# Side-chain swaps in a minibinder against a Geobacillus deacetylase

The target was NAD-dependent protein deacetylase 2 from Geobacillus kaustophilus, with this sequence: MDQIRQLAQWIKEANTIAVLTGAGMSTESGIPDFRSENGLYAQEDNVEYYLSEYYYKKDPVDFWRRFKRMFSLKMMGGFAPNDGHRFLRWLEEMGKTVTILTQNIDGLHTKAGSTNVIELHGTLQTATCPSCGNKYDLSFINRHEVPRCEKCQTIVKPDVVLFGGLVPRMEEAFAAAAASDLLLAMGTSLEVAPVNQIPFYVAAESPATRKVLINKTATRMDGMFDLVIYGGIGKTVASVRKQIQAE

The starting design was a 65-residue minibinder: SNNTPVYRKQKGQLVEILKRLAKKYSGDNRKEVLRLIEEISASDASIRELEEMVIDIIQRLKARQ

The two are predicted to dock like this:
């Protein structure tokens, strides 16, 4: 039985689908994988130190200058969802309950119209005043070299999970995945804890939940999945959608 | 090193996963999971190394069903 037909069948049978996404989900939109050999992290010295909770507290002015350069924030508002993002929205439009558990900080799942998105590593799209909680969007952030709260004058903090920071909403993410009929992992190497522990939790808590991985390359986690499809995200989801619609 | 708040939380999550796994089994299979819980709890190994141990036991238990 070919892999595309098997996945299409499991999607048709599922009422609830949890989707774990990583950097490979967004590369077809033109957003680089920051951790890759040619990514932003490889191009900067000591990224883990300068993008840390510690450094933000120590020198928030220099932190913001480095942060803006490393993530090219002026360009981030110009990226569009790709076929992978649109496929997940389409599943929701078909009547599936779709919960997206994303490692990505680009906001493209929400931009594609998905309604249940947990951004486990936060987002580049906003920053928050640590004193009063006021939020500021990317347009405001880009207008200032070092953005400050308009009320408190405190330098705001970007809403991404920094090195040394705890990942928010992990209990909610584990619960959503274990409650699903199908866990679909897309475009992730599954190397970054704790988000990569979601398949372990599902295997232990809900062994009947089917687990599928769609990724360009092999991962050390492949054995955790009932089905592993190697290929580009856009091509794979186009084939799956065609198979679902042929019925 | 490996004794950061992030490391402790991530290791603690692996232990909680294994406790849930142990409840699904009995006899020698359950004992094997409990031994792994103790091994991981006492370990200073990296999260990646601990994850390999968890992957291995989950796959072995799945293969026995």

The site centred on the target's Phe200, among hydrophobic neighbours including Tyr201, Ala204, Met221 and Met224. Its charged residues included Glu191, Glu205, Arg220 and Asp226. The binder covered the hydrophobic part with Leu14, Ile17 and Leu21 from helix 1 and Val54, Ile55 and Ile58 from helix 3, and formed salt bridges around it.

The structures and binding effects below were a prediction model's estimates, presumably sensible but never measured. Each mutant was compared with the parent sequence, meaning the best design up to that point.

## 1. Arg48 to Gln

Swapping Arg48 to Gln in helix 3 made predicted binding much weaker. The arginine had formed a salt bridge with the target's Glu191 and rested against its Arg220, despite their like charges. Glutamine only grazed Arg220, and the bridge from binder Glu52 to that residue also disappeared. Pairing with Glu191 apparently outweighed any repulsion.

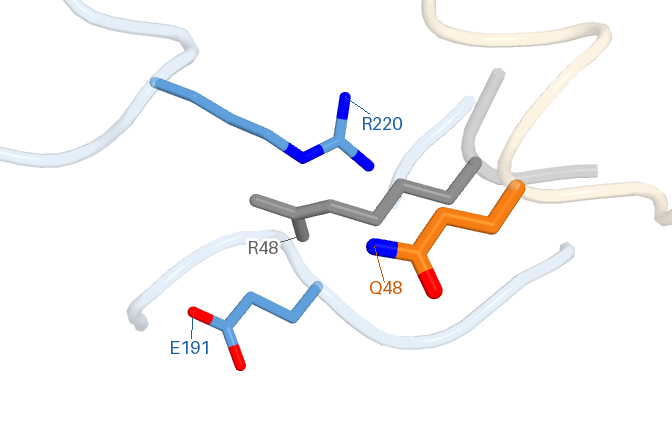
Arg48 to Gln, with the old side chain in gray, the new one in orange, and target Glu191 and Arg220 in blue. The close-ups each come from a single predicted structure, whose polar contacts are dashed; only those that persist from model to model count as bonds in the text.

## 2. Val6 to Glu

Computed binding went down with Val6 to Glu, early in helix 1. Valine had lightly brushed the target loop of Gly164, Gly165 and Leu166, whereas glutamate found no lasting contact. These loop residues offered no positive charge, so a carboxylate was probably better off in water than against them.

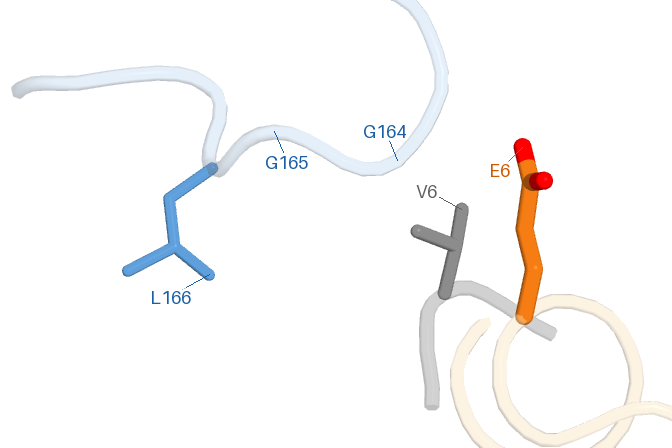
Val6 to Glu beside target Gly164, Gly165 and Leu166.

## 3. Ile17 to Asn, Arg48 to Asn, Ile55 to Leu

Together, Ile17 to Asn, Arg48 to Asn and Ile55 to Leu were predicted to be strongly deleterious. Both isoleucines had lain against the target's Phe200, and Arg48 had paired with its Glu191. The mutant could not be placed reliably, leaving its contacts unknown. Losing Arg48 had already proved costly, and a polar amide at position 17 may have suited the aromatic surface poorly, but the effects could not be separated.

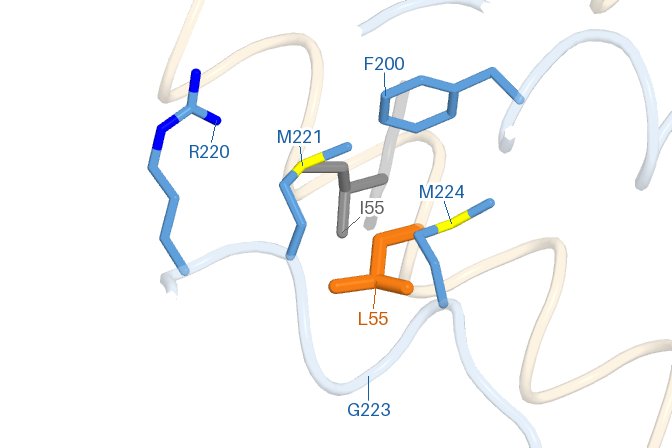
Ile55 to Leu among target Phe200, Met221 and Met224.

## 4. Gln13 to Thr, Lys24 to Ile, Glu52 to Gln

The combination of Gln13 to Thr, Lys24 to Ile and Glu52 to Gln was predicted to be neutral and was not kept. Threonine preserved the contact with target Phe174. Position 24 gave up a hydrogen bond to the backbone of target Glu205 and met Pro207 instead, while position 52 exchanged its salt bridge with target Arg220 for a hydrogen bond. Each position retained a partner, which may explain the tolerance.

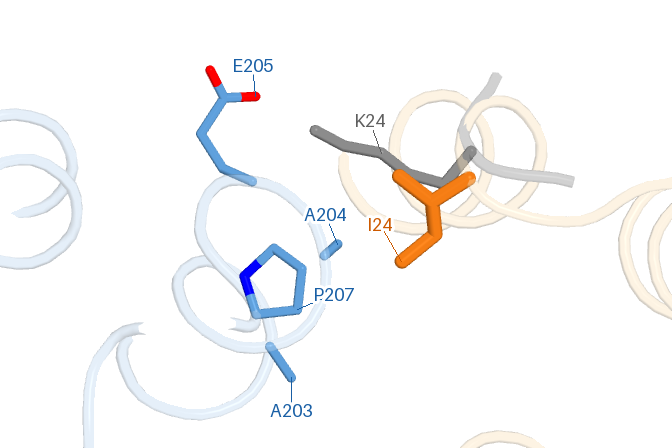
Lys24 to Ile near target Ala204, Glu205 and Pro207.

## 5. Leu14 to Val, Arg20 to Gly

Predicted binding was far weaker after Leu14 to Val and Arg20 to Gly, both in helix 1. Leucine had reached the target's Gln197 and Phe200, and arginine had lain along its Tyr201 while pairing with Glu205. No dependable arrangement emerged for the mutant. Shorter side chains presumably forfeited packing, and glycine may also have loosened the helix.

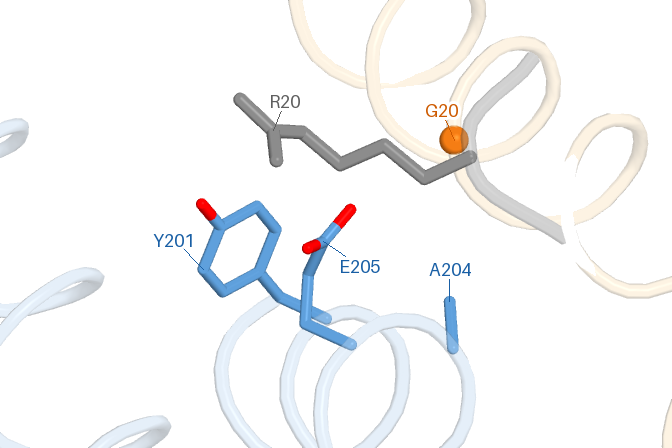
Arg20 to Gly opposite target Tyr201, Ala204 and Glu205.

## 6. Gln13 to Met, Arg20 to Phe

With Gln13 to Met and Arg20 to Phe, computed binding fell sharply. Gln13 had touched target Phe174, a reasonable neighbour for methionine, but phenylalanine could not reproduce the salt bridge from Arg20 to target Glu205. The missing charge was only a plausible cause, since the swaps came together and the mutant's position on the target was uncertain.

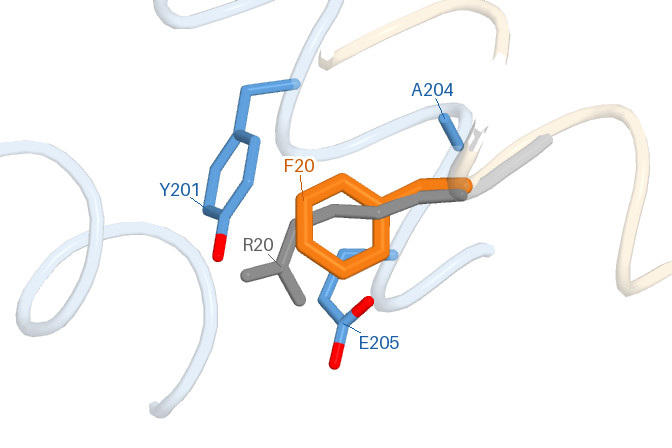
Arg20 to Phe with target Tyr201, Ala204 and Glu205.

## 7. Gln10 to Glu, Glu52 to Asp

Predicted binding was stronger with Gln10 to Glu and Glu52 to Asp, and this mutant became the parent sequence. In helix 1, Glu10 kept the contact with target Ala193 and added Pro194. In helix 3, the shorter Asp52 still bridged to target Arg220. Binder Val6 also settled against target Leu166. A closer fit of helix 1 may have helped, though neither swap was tested alone.

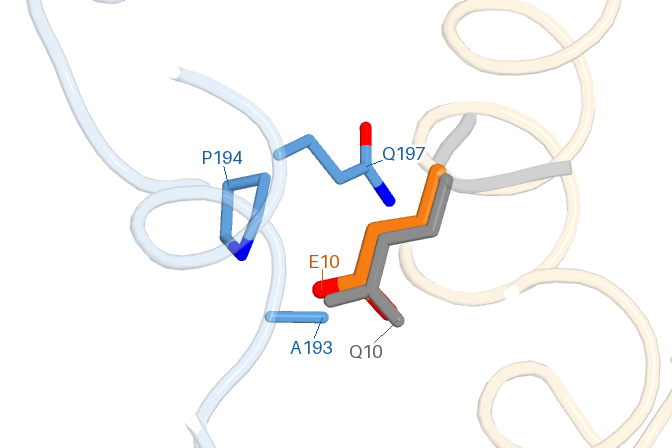
Gln10 to Glu beside target Ala193, Pro194 and Gln197.

## 8. Pro5 to Trp, Glu10 to Leu, Ile58 to Trp

Combining Pro5 to Trp, Glu10 to Leu and Ile58 to Trp lowered computed binding. Trp5 leaned on target Leu166, which proline had scarcely reached, and Leu10 kept the partners of Glu10. Trp58 retained target Met224 and gained Ala203 and Lys211, but left Phe200. Binder Val6 and Lys9 both lost hold of the Leu166 loop, suggesting that the large rings displaced useful packing.

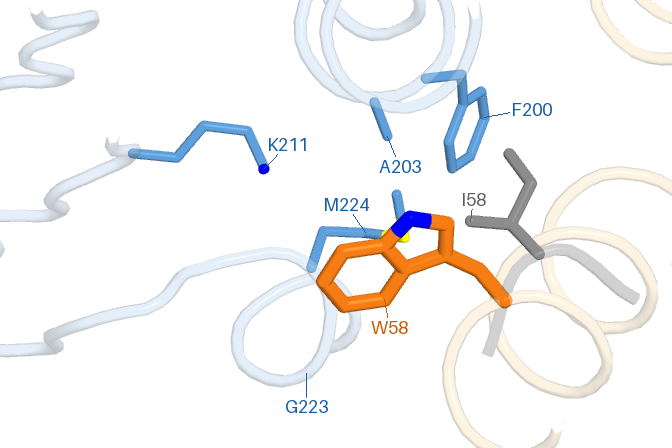
Ile58 to Trp amid target Phe200, Ala203, Lys211 and Met224.

## 9. Ile47 to Asn

The single swap of Ile47 to Asn in helix 3 was predicted to be highly deleterious. Isoleucine had only skimmed the target's Ala193 and Gln197, and asparagine made no stable contact, a difference too small to explain the result. Binder Val6, Lys9 and Glu10 lost contacts, however, while Asn3 and Thr4 found new ones. Ile47 may therefore have helped hold helix 1 in position.

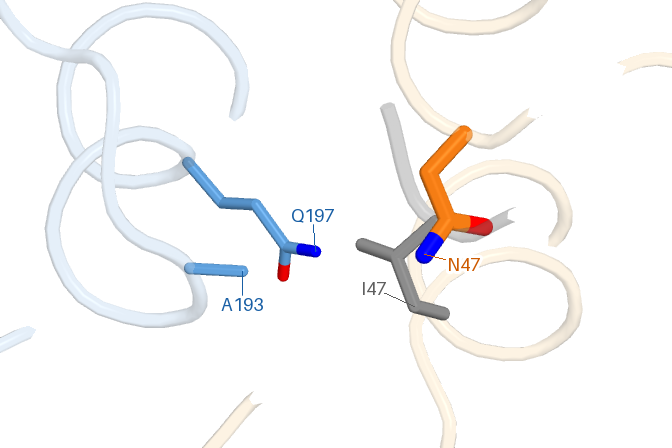
Ile47 to Asn near target Ala193 and Gln197.

## 10. Gln59 to Met

Computed binding was essentially unchanged by Gln59 to Met, so the parent sequence stood. Late in helix 3, glutamine had made glancing contact with target Gly223 and Met224. Methionine sat more firmly against Gly223, but a glycine probably offered too little hydrophobic surface to matter.

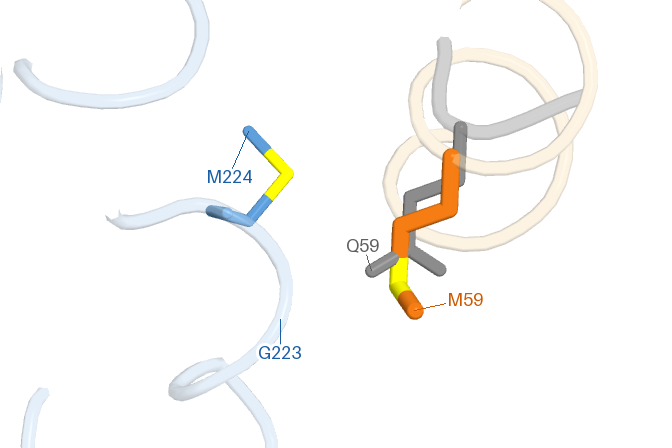
Gln59 to Met next to target Gly223 and Met224.

## 11. Glu51 to Trp, Asp52 to Trp, Gln59 to Ser

The mutant carrying Glu51 to Trp, Asp52 to Trp and Gln59 to Ser had much weaker predicted binding. Both acids had paired with the target's Arg220, and Glu51 had also hydrogen-bonded to its Asn196 and touched Phe200. The modelled complex was too uncertain to read. Adjacent bulky, uncharged rings likely fitted this polar patch badly, although the serine's share remained unknown.

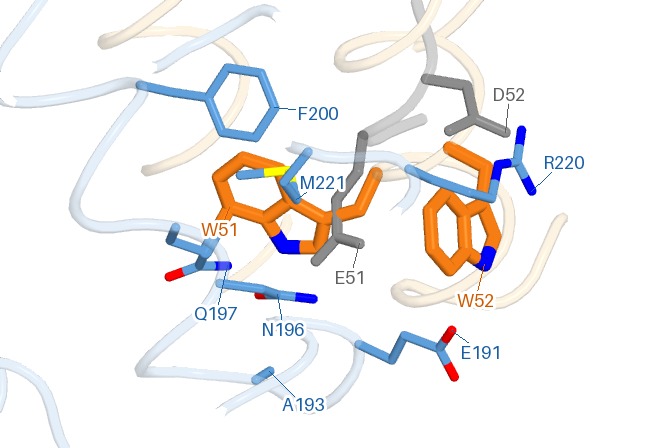
Glu51 to Trp and Asp52 to Trp facing target Asn196, Phe200 and Arg220.

## 12. Arg20 to Ile, Leu21 to Trp

Arg20 to Ile with Leu21 to Trp was predicted to be deleterious. Isoleucine touched target Tyr201 and Ala204, and tryptophan extended position 21 from target Ala204 to Phe200 and Ala203. Yet target Glu205 lost both its salt bridge to position 20 and its backbone hydrogen bond to binder Lys24. The added hydrophobic contact seemingly did not repay those losses.

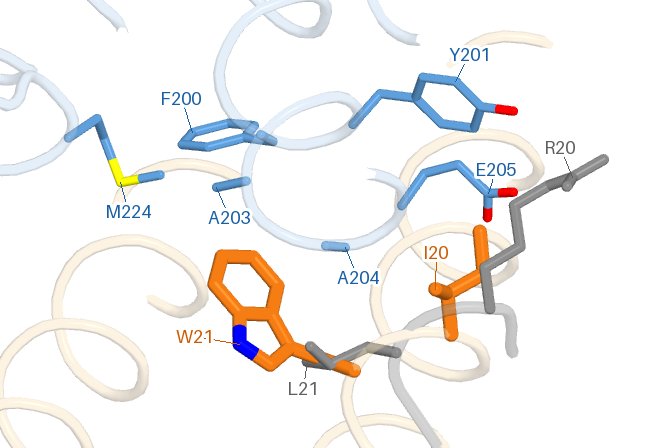
Arg20 to Ile and Leu21 to Trp over target Phe200, Tyr201, Ala204 and Glu205.

## 13. Ile55 to Met

Computed binding went up with Ile55 to Met, which was carried into the parent sequence. Both side chains contacted the target's Phe200, Met221 and Met224, so the contacts alone did not explain the gain. Flexible, unbranched methionine may have fitted that surface better, or favored the helix more than isoleucine did.

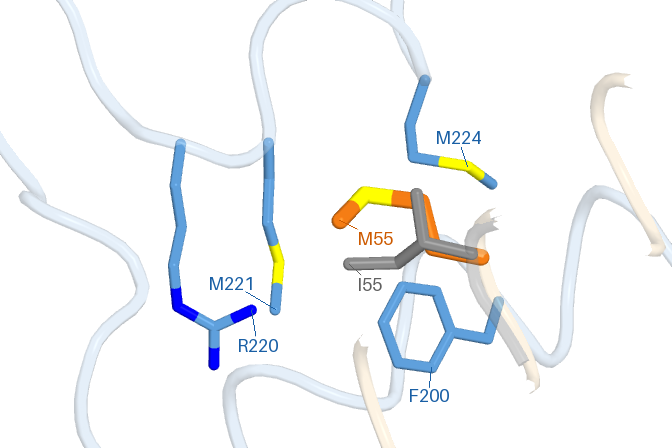
Ile55 to Met against target Phe200, Met221 and Met224.

## 14. Gln13 to Tyr, Lys24 to Gln, Met55 to Tyr

Gln13 to Tyr, Lys24 to Gln and Met55 to Tyr were jointly predicted to be beneficial, and all were kept. Where glutamine had met only target Phe174, Tyr13 also reached Met170, Glu171 and Pro194. Tyr55 kept methionine's partners and added target Gly223. Gln24 bonded to the target backbone at Ala204 instead of Glu205, and touched Pro207.

Elsewhere, binder Lys9 gained a salt bridge to target Glu171, and binder Glu51 traded its bridge to target Arg220 for a hydrogen bond to Gln197. Broader coverage by the aromatic rings was a plausible source of the gain, but no swap was isolated.

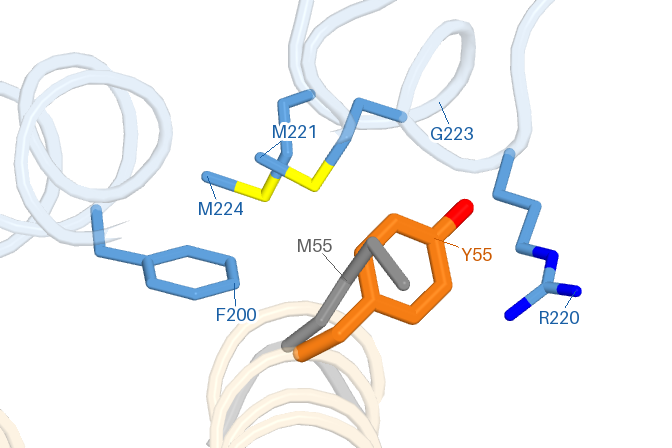
Met55 to Tyr among target Phe200, Met221, Gly223 and Met224.

## The final design and what the target wanted

The best design overall was mutant 14: SNNTPVYRKEKGYLVEILKRLAKQYSGDNRKEVLRLIEEISASDASIRELEDMVYDIIQRLKARQ

It differed from the start by Glu10, Tyr13, Gln24, Asp52 and Tyr55. Its interface was modelled with confidence, and its predicted binding was far stronger than that of the starting design.

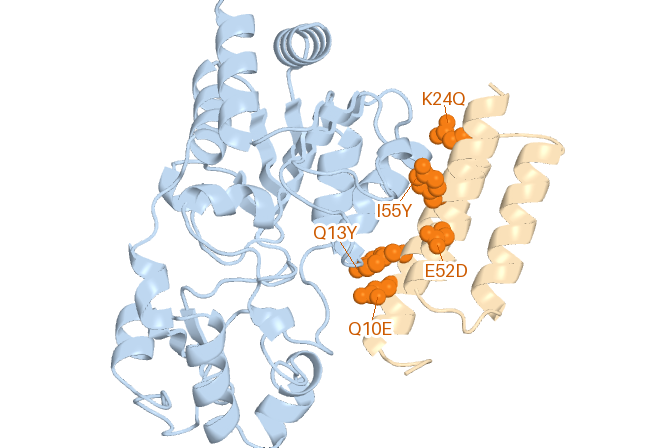
The final complex, with the target pale blue, the binder pale orange and the side chains that differ from the start as orange spheres.

The predictions favored a hydrophobic centre, with binder Leu14, Ile17, Val54, Tyr55 and Ile58 gathered around target Phe200. Methionine bettered isoleucine at position 55, and tyrosines at 13 and 55 did well in combination with Gln24.

Around that centre, the favored designs kept charged side chains: Arg48 for target Glu191, Arg20 for target Glu205, Glu51 for target Asn196 and Gln197, and Glu10 beside target Pro194. Asp52 paired with target Arg220, though glutamine at 52 was tolerated in one combination. Of these charged residues, only Arg48 was tested alone.

The predictions argued against removing either arginine, and against polar replacements for binder Val6 or Ile47, slight as their contacts first appeared. Every mutant that introduced tryptophan also fared worse, although always with several swaps at once. Added bulk seemed to be favored only where the surrounding packing and polar pairings largely survived.